# Binding the strands and loops of archemetzincin

Archemetzincin poses a mixed chemical problem. Its strands offer backbone groups that need hydrogen-bond partners, while nearby helices and loops intersperse nonpolar patches with carboxylates and histidines. A binder must cover the nonpolar surface without leaving buried polar groups unpaired.

Target sequence: MVDIELLRALLNLLPSILPNWIFELNNPVPPPIKAYSAERKQYKASVIALYLPKFSGYTLGITPYDIYEEGFNFLFGLAMPKVGKAIVSYHRLRPEFYGFTPNFKLLLERLGKEAVHELLHLHGLHHCPNSKCVMSFSNSLLDTDLKEIMPCEQCRRKITSS

Starting minibinder, 82 residues: QLSAIYESEGFRNILARLARGNTIAVIRVIDRKDATEEEASAPNVRFSPDYDPDDYDEEEPEELEELLENGELYDDDFIYAN

Predicted structure:
Amino acid sequence: MVDIELLRALLNLLPSILPNWIFELNNPVPPPIKAYSAERKQYKASVIALYLPKFSGYTLGITPYDIYEEGFNFLFGLAMPKVGKAIVSYHRLRPEFYGFTPNFKLLLERLGKEAVHELLHLHGLHHCPNSKCVMSFSNSLLDTDLKEIMPCEQCRRKITSS
Amino acid sequence: QLSAIYESEGFRNILARLARGNTIAVIRVIDRKDATEEEASAPNVRFSPDYDPDDYDEEEPEELEELLENGELYDDDFIYAN
Repeated sequence: MVDIELLRALLNLLPSILPNWIFELNNPVPPPIKAYSAERKQYKASVIALYLPKFSGYTLGITPYDIYEEGFNFLFGLAMPKVGKAIVSYHRLRPEFYGFTPNFKLLLERLGKEAVHELLHLHGLHHCPNSKCVMSFSNSLLDTDLKEIMPCEQCRRKITSS
Repeated sequence: QLSAIYESEGFRNILARLARGNTIAVIRVIDRKDATEEEASAPNVRFSPDYDPDDYDEEEPEELEELLENGELYDDDFIYAN
């Protein structure tokens, strides 16, 4: 079940990063049965994203479930710009997953970074070579922790020109 | 302002559905430049209007087979973990 306090905090955070965007919480959906791999105990991210409701604008899904994709043992998130849909999992963003004490602020920061990153992919931005930019590629959780939630100046300019 | 939004009946209905096993939260995101005049005048955070998912009969996405067959879902810029 999605953490309600985390979801509230995310909805408060996102407008501070993307002030010209509107965020509308809609009715949640169940994970599609077709996405589940019992062998992996994971959901395939592309199938979750494709089965999200279609709206004008973008659709962002947030899930506590672990996700993977072809060629990846796991993901933090996946964007499908051609259909305007993205999925973010916080399963592996939780400090508890790695044996550490729960930390709500850190979880929220990680989730916010992943959400902003995928939304900007949907908006047409590619990976940024600036390792401090939210649009930099993250190969590991450490990469995510070291980058900022804000897009760099170059990427910010692309948000308004897109 | 945002706390009042979270106290609304619409928000409580969404929470009830999450509790019943609809476990993927769904956020619609709109660039304000593409919003209708009514949407653009609302707060940056809001809840869906009277959509009843219990009446929803979702068909299998016709796009799935086409996109997977064409390989369009697996672009280097679209699939990476951040």

The binder pairs its strands with the target's and extends its C-terminal tail across neighbouring loops. Each mutant is compared with the reference, the best design so far. Target residues are labelled as such; all others belong to the binder. Every structure and effect on binding here comes from computation, not experiment.

## The tail and the helices

The first mutant combines E60K and N82L. Helical E60 has no steady partner, and terminal N82 makes a backbone hydrogen bond to target S138. The pair is predicted to be neutral and is set aside. L82 rests against target F74, F76 and S140, perhaps trading the lost bond for packing of similar value.

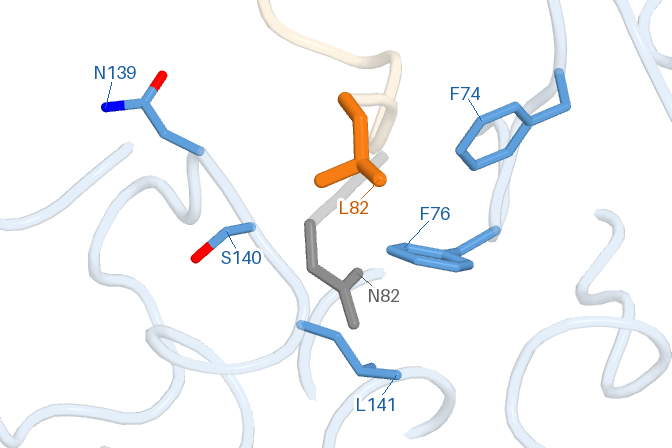
N82L near target F74, F76 and S140, with the old side chain overlaid in gray, the new one orange and target residues blue. Dashes in these pictures mark polar contacts in a single prediction; the text goes by what most predictions agree on, which may be fewer bonds.

E60R changes the same helical position, while L73I alters a loop residue that grazes target M80. Predicted affinity holds level, and the starting design remains the reference. I73 meets target K82, but A81 leaves target L75. R60 finds no lasting partner, which may explain why either charge is tolerated there.

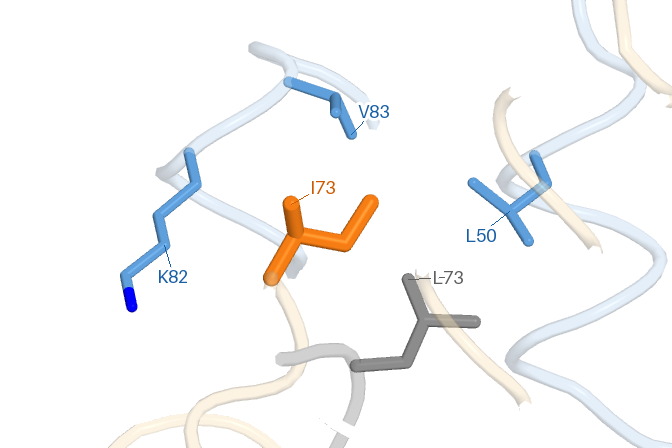
L73I, overlaid beside target L50, K82 and V83.

Next come Y6F and F78W. In the first helix, Y6 touches and hydrogen-bonds to target R8 and N12; in the tail, F78 only brushes target A79 and P81. This mutant ranks higher and becomes the reference. F6 gives up the hydrogen bonds but adds target L11. W78 lies against target K82, which also bonds to the binder's D76 backbone. The broad indole plausibly suits lysine's long aliphatic stem, although neither replacement is tested alone.

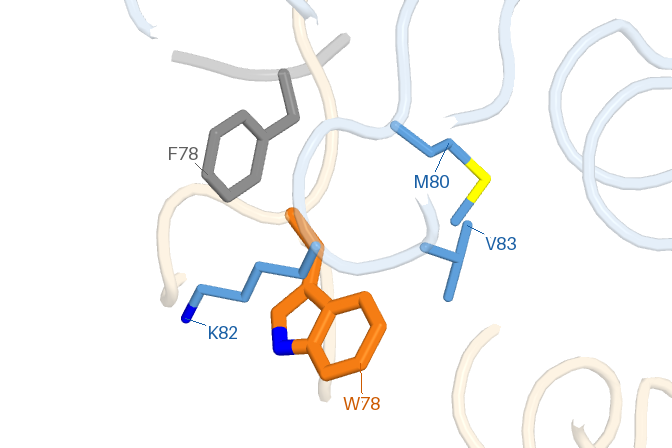
F78W, overlaid near target M80, K82 and V83.

F6Y restores the hydroxyl to a ring touching target R8, L11 and N12, and E39L changes a helical residue barely reaching target I22. The ranking hardly moves, so F6 and E39 stay. Y6 regains its bond to target N12 but loses target L11, while L39 remains peripheral. Either ring seems acceptable, hinting that W78 matters more in the preceding gain.

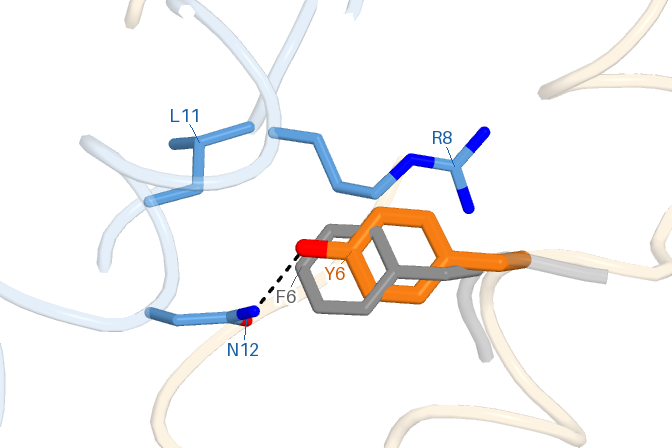
F6Y beside target R8, L11 and N12.

Y74D and Y80W replace two tail tyrosines. Y74 contacts target E69 and E70; Y80 lies against target P81, H121 and H126, hydrogen-bonding to the last. Predicted binding is essentially unchanged, and neither is kept. D74 has no stable contact, whereas W80 preserves the packing without the bond to target H126. An aromatic face may matter more at position 80 than a hydroxyl.

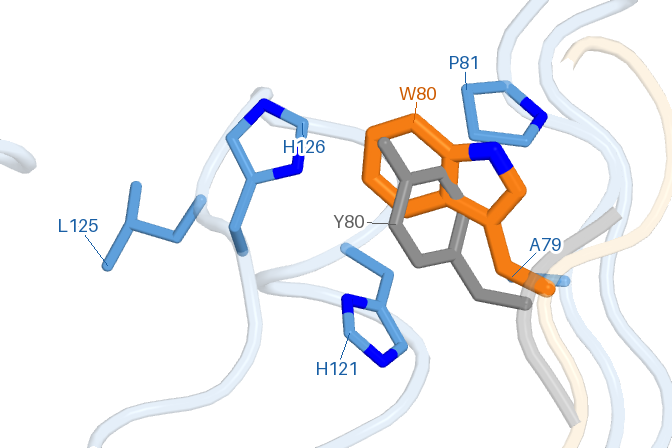
Y80W among target A79, P81, H121 and H126.

## The strand-side loops and the C terminus

N44Q, P61V and A81R arrive together. N44, just before the second strand, touches target P15 and bonds to the backbone of target P19 and F23. Helical P61 covers target L50 and Y51, and A81 meets target F72 and L75. The mutant is predicted to bind more tightly, and all three replacements are carried forward. The longer Q44 adds a bond to the backbone of target W21, while V61 keeps proline's partners. R81 reaches target E69 and bonds to the backbone of target E70. Either added bond could contribute.

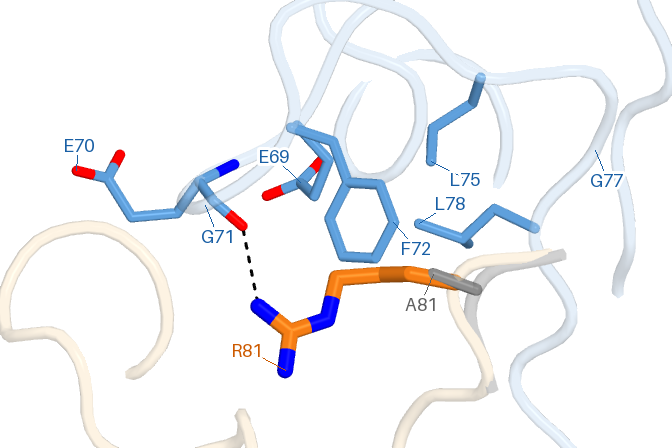
A81R near target E69, E70, F72 and L75.

R32I, Q44L and N82M make three loop positions nonpolar. R32 touches target I22, Q44 bonds to target P19 and W21, and the N82 amide now bonds to the backbone of target F76, G77 and S138. Predicted affinity falls, so the reference stands. I32 and M82 add packing, but the amide bonds at positions 44 and 82 vanish. Nonpolar contact probably cannot repay that loss.

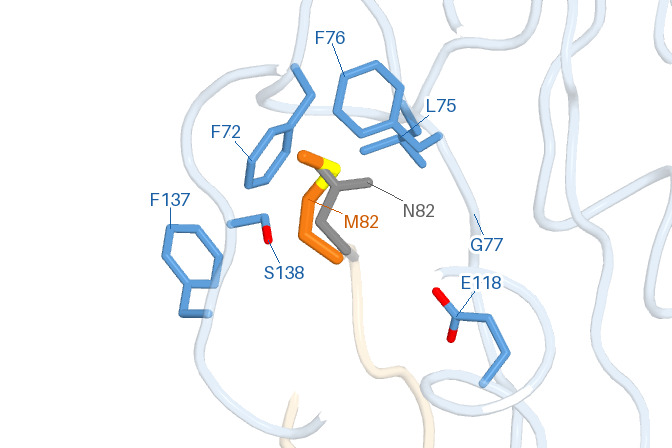
N82M among target F72, L75, F76, G77, F137 and S138.

## The paired strands

I30L alters a first-strand residue paired through its backbone with target I22, which the helical site of A40I only skims. The mutant ranks alongside the reference and is not adopted. L30 retains the pairing and adds side-chain contact with target I22; I40 makes no steady contact. The backbone appears to do the main work at position 30.

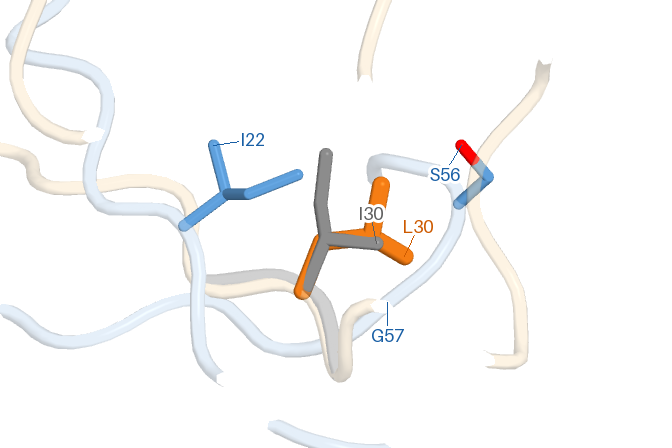
I30L beside target I22, S56 and G57.

R46A removes a second-strand side chain that forms a salt bridge with target E24, and P53Q changes a loop residue at the fringe of target V29 and P53. The combination is predicted to be neutral, leaving the reference in place. A46 keeps its backbone bonds to target F23 and L25, and Q53 stays marginal. The bridge seems dispensable, perhaps because R28 also pairs with target E24.

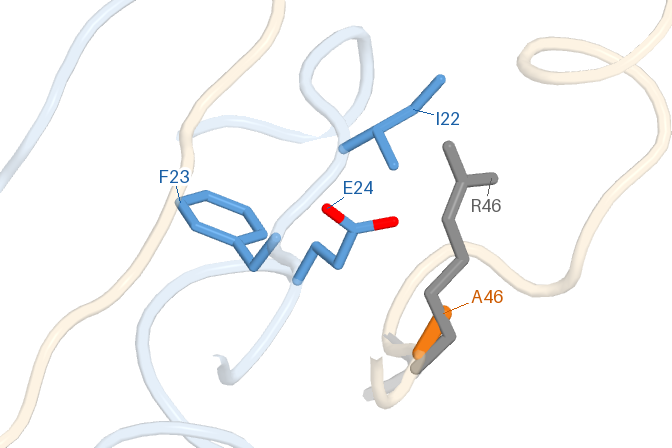
R46A opposite target I22, F23 and E24.

R46T revisits that bridge alongside V29L, whose valine sits among target W21, F23, Y58 and L119. Predicted affinity is similar, and neither replacement is retained. T46 still touches target E24, while L29 exchanges target W21 for target T59 and L60. Both keep their strand pairing, suggesting that the altered packing is a roughly even trade.

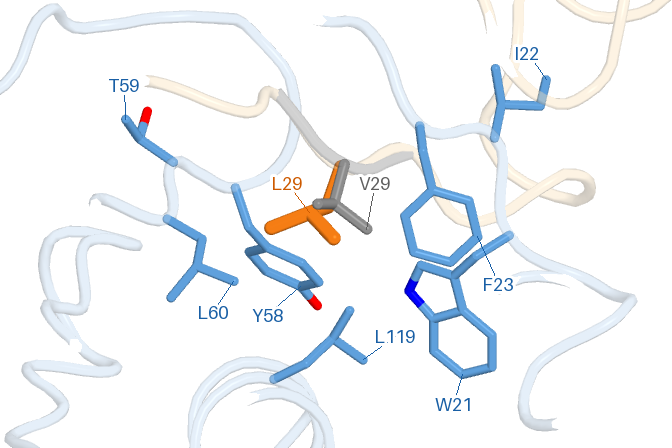
V29L among target W21, F23, Y58, L60 and L119.

## Loop contacts and nonpolar patches

Q44N shortens the amide bonded to target P19 and W21, while I79H replaces a tail residue resting on target L78 and M80. Together they are expected to hurt binding and are dropped. N44 no longer reaches target W21, and H79 scarcely meets target L78. Both the shorter reach and the poorer nonpolar cover are plausible causes.

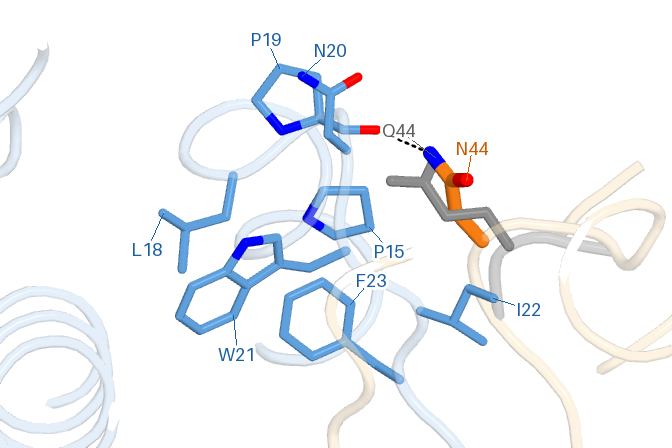
Q44N near target P15, P19, W21 and F23.

I24M changes a loop residue against target P31, I48, G61 and T63; R81V removes the arginine spanning target E69, E70, F72 and L75. The ranking is about the same, so the reference is unchanged. M24 keeps most of the packing, and V81 holds target F72 and L75. Arginine's polar contacts therefore look optional, though new bonds from Q44 and N82 may compensate.

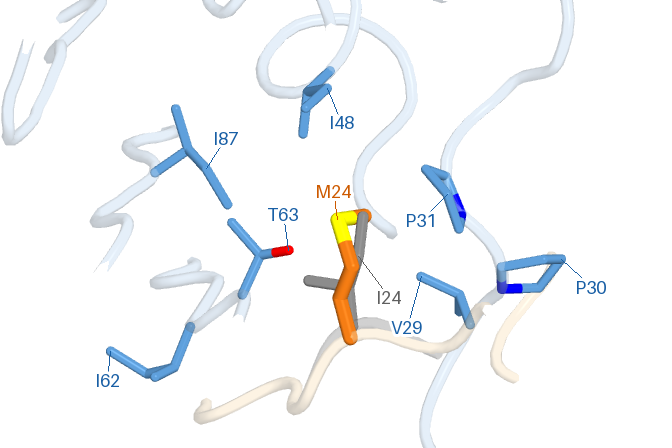
I24M among target V29, P31, I48 and T63.

V29T puts a hydroxyl into the cluster around target F23 and L119, and Y80D replaces the ring against target P81, H121 and H126. This mutant ranks lower and is discarded. T29 loses packing with target W21 and Y58. D80 shifts to bond with target H117 and H127, close to target E114 and E118. Charge repulsion may compound the lost nonpolar contact.

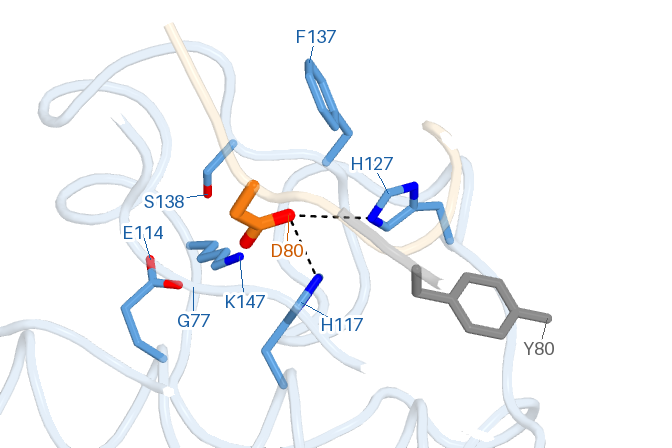
Y80D, overlaid near target G77, E114, H117 and H127.

L15F enlarges a second-helix residue touching target I4, while R81S shortens the side chain lying across target E69, F72 and L75. The mutant is predicted to bind more weakly and is not kept. F15 adds target L7, R8 and L25, but S81 makes only glancing contacts. Since valine is tolerated at position 81, lost packing is a likelier cause than lost charge, although the bulkier F15 could also be responsible.

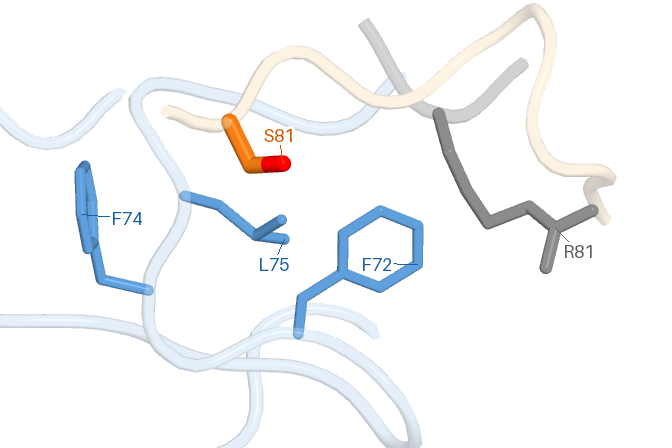
R81S, overlaid beside target F72, F74 and L75.

## The strand faces and their neighbours

R28S, R32L and E65K change three charges. On the first strand, R28 forms a salt bridge with target E24, bonds to target S56 and touches target F55. R32 contacts target I22, and helical E65 bridges to target K34 and bonds to target Y51. Predicted affinity falls sharply, and the reference stays. S28 bonds to target N26 but loses the bridge and the bonds to target S56. L32 retains its contacts, while K65 moves to target V47 as E62 takes over its former partners. That compensation makes R28S the leading suspect, without isolating it.

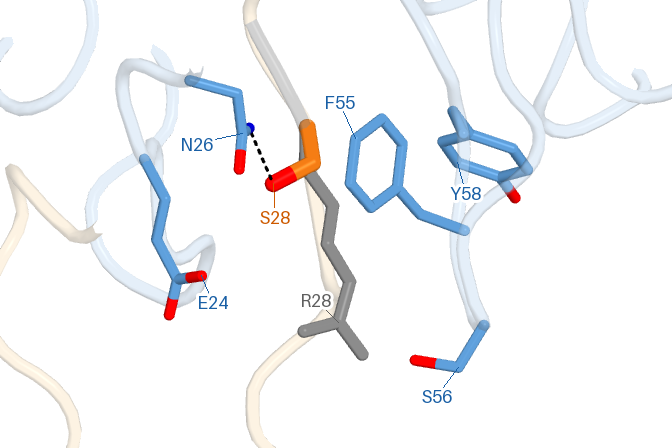
R28S near target E24, N26, F55 and S56.

F47V trims a second-strand ring resting on target L25, and D55N neutralizes a loop residue paired by its backbone with target K54. The pair is predicted to be beneficial and gives a new reference. V47 barely reaches target L25, while N55 adds a side-chain bond to the backbone of target K54. Unlike aspartate, asparagine can donate a hydrogen bond, which may explain the gain; the contacts show no advantage for V47.

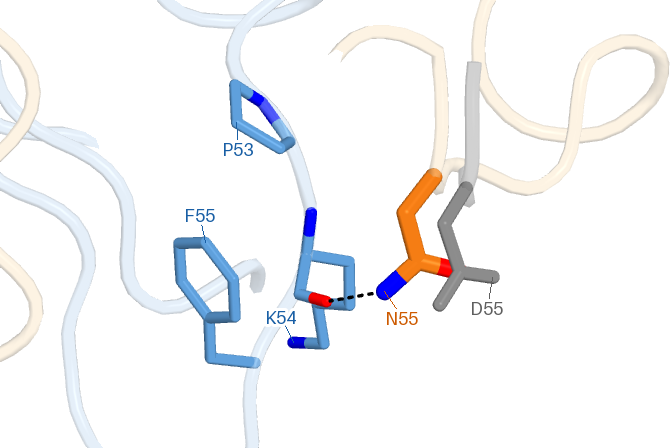
D55N beside target P53, K54 and F55.

D31P changes the end of the first strand, against target W21 and H123. Its companion S48N alters a loop residue touching target E24 and paired with target L25. The predicted effect is neutral, and neither is adopted. N48 keeps serine's contacts, while P31 gains packing with target Y58 as V29 loses it, possibly cancelling any benefit.

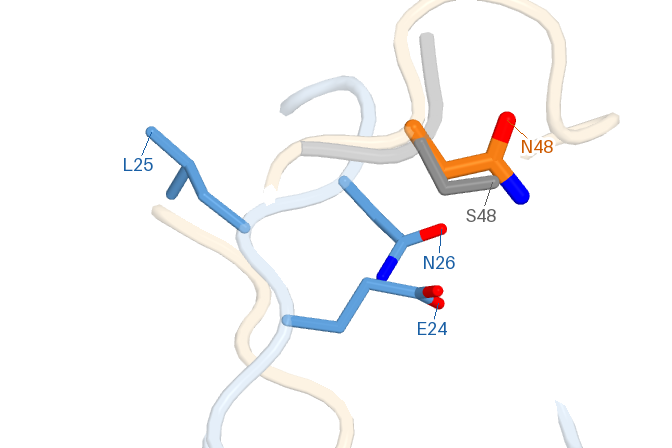
S48N alongside target E24, L25 and N26.

## The whole interface

The best design carries Y6F, N44Q, F47V, D55N, P61V, F78W and A81R. It ranks far higher than the starting design, and its interface is predicted with confidence.

Final sequence: QLSAIFESEGFRNILARLARGNTIAVIRVIDRKDATEEEASAPQVRVSPDYDPDNYDEEEVEELEELLENGELYDDDWIYRN

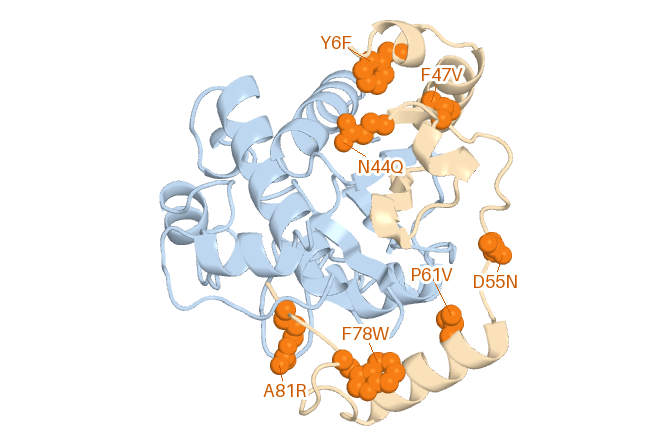
The final complex, with the target pale blue, the binder pale orange and side chains that differ from the start as orange spheres.

The predictions favor a binder built on backbone pairing through positions 24–32 and 44–48, with an aliphatic residue at 29 facing target F23 and L119, and arginine at 28 reaching target E24 and S56. Around this core they favor amides that bond to the target's backbone: glutamine at 44 and asparagine at 55 and 82. The tail fares best with tryptophan at 78, a nonpolar residue at 79, an aromatic ring at 80 and a side chain at 81 that covers target F72 and L75.

Positions 6, 30, 46 and 60 tolerate the alternatives tried. Because the replacements come in groups, individual preferences remain inferences. Within that limit, the predictions argue against shortening R28 or Q44, exchanging bonded amides for nonpolar groups, making the packing positions 29 and 79 polar, or bringing a carboxylate near target E114 and E118.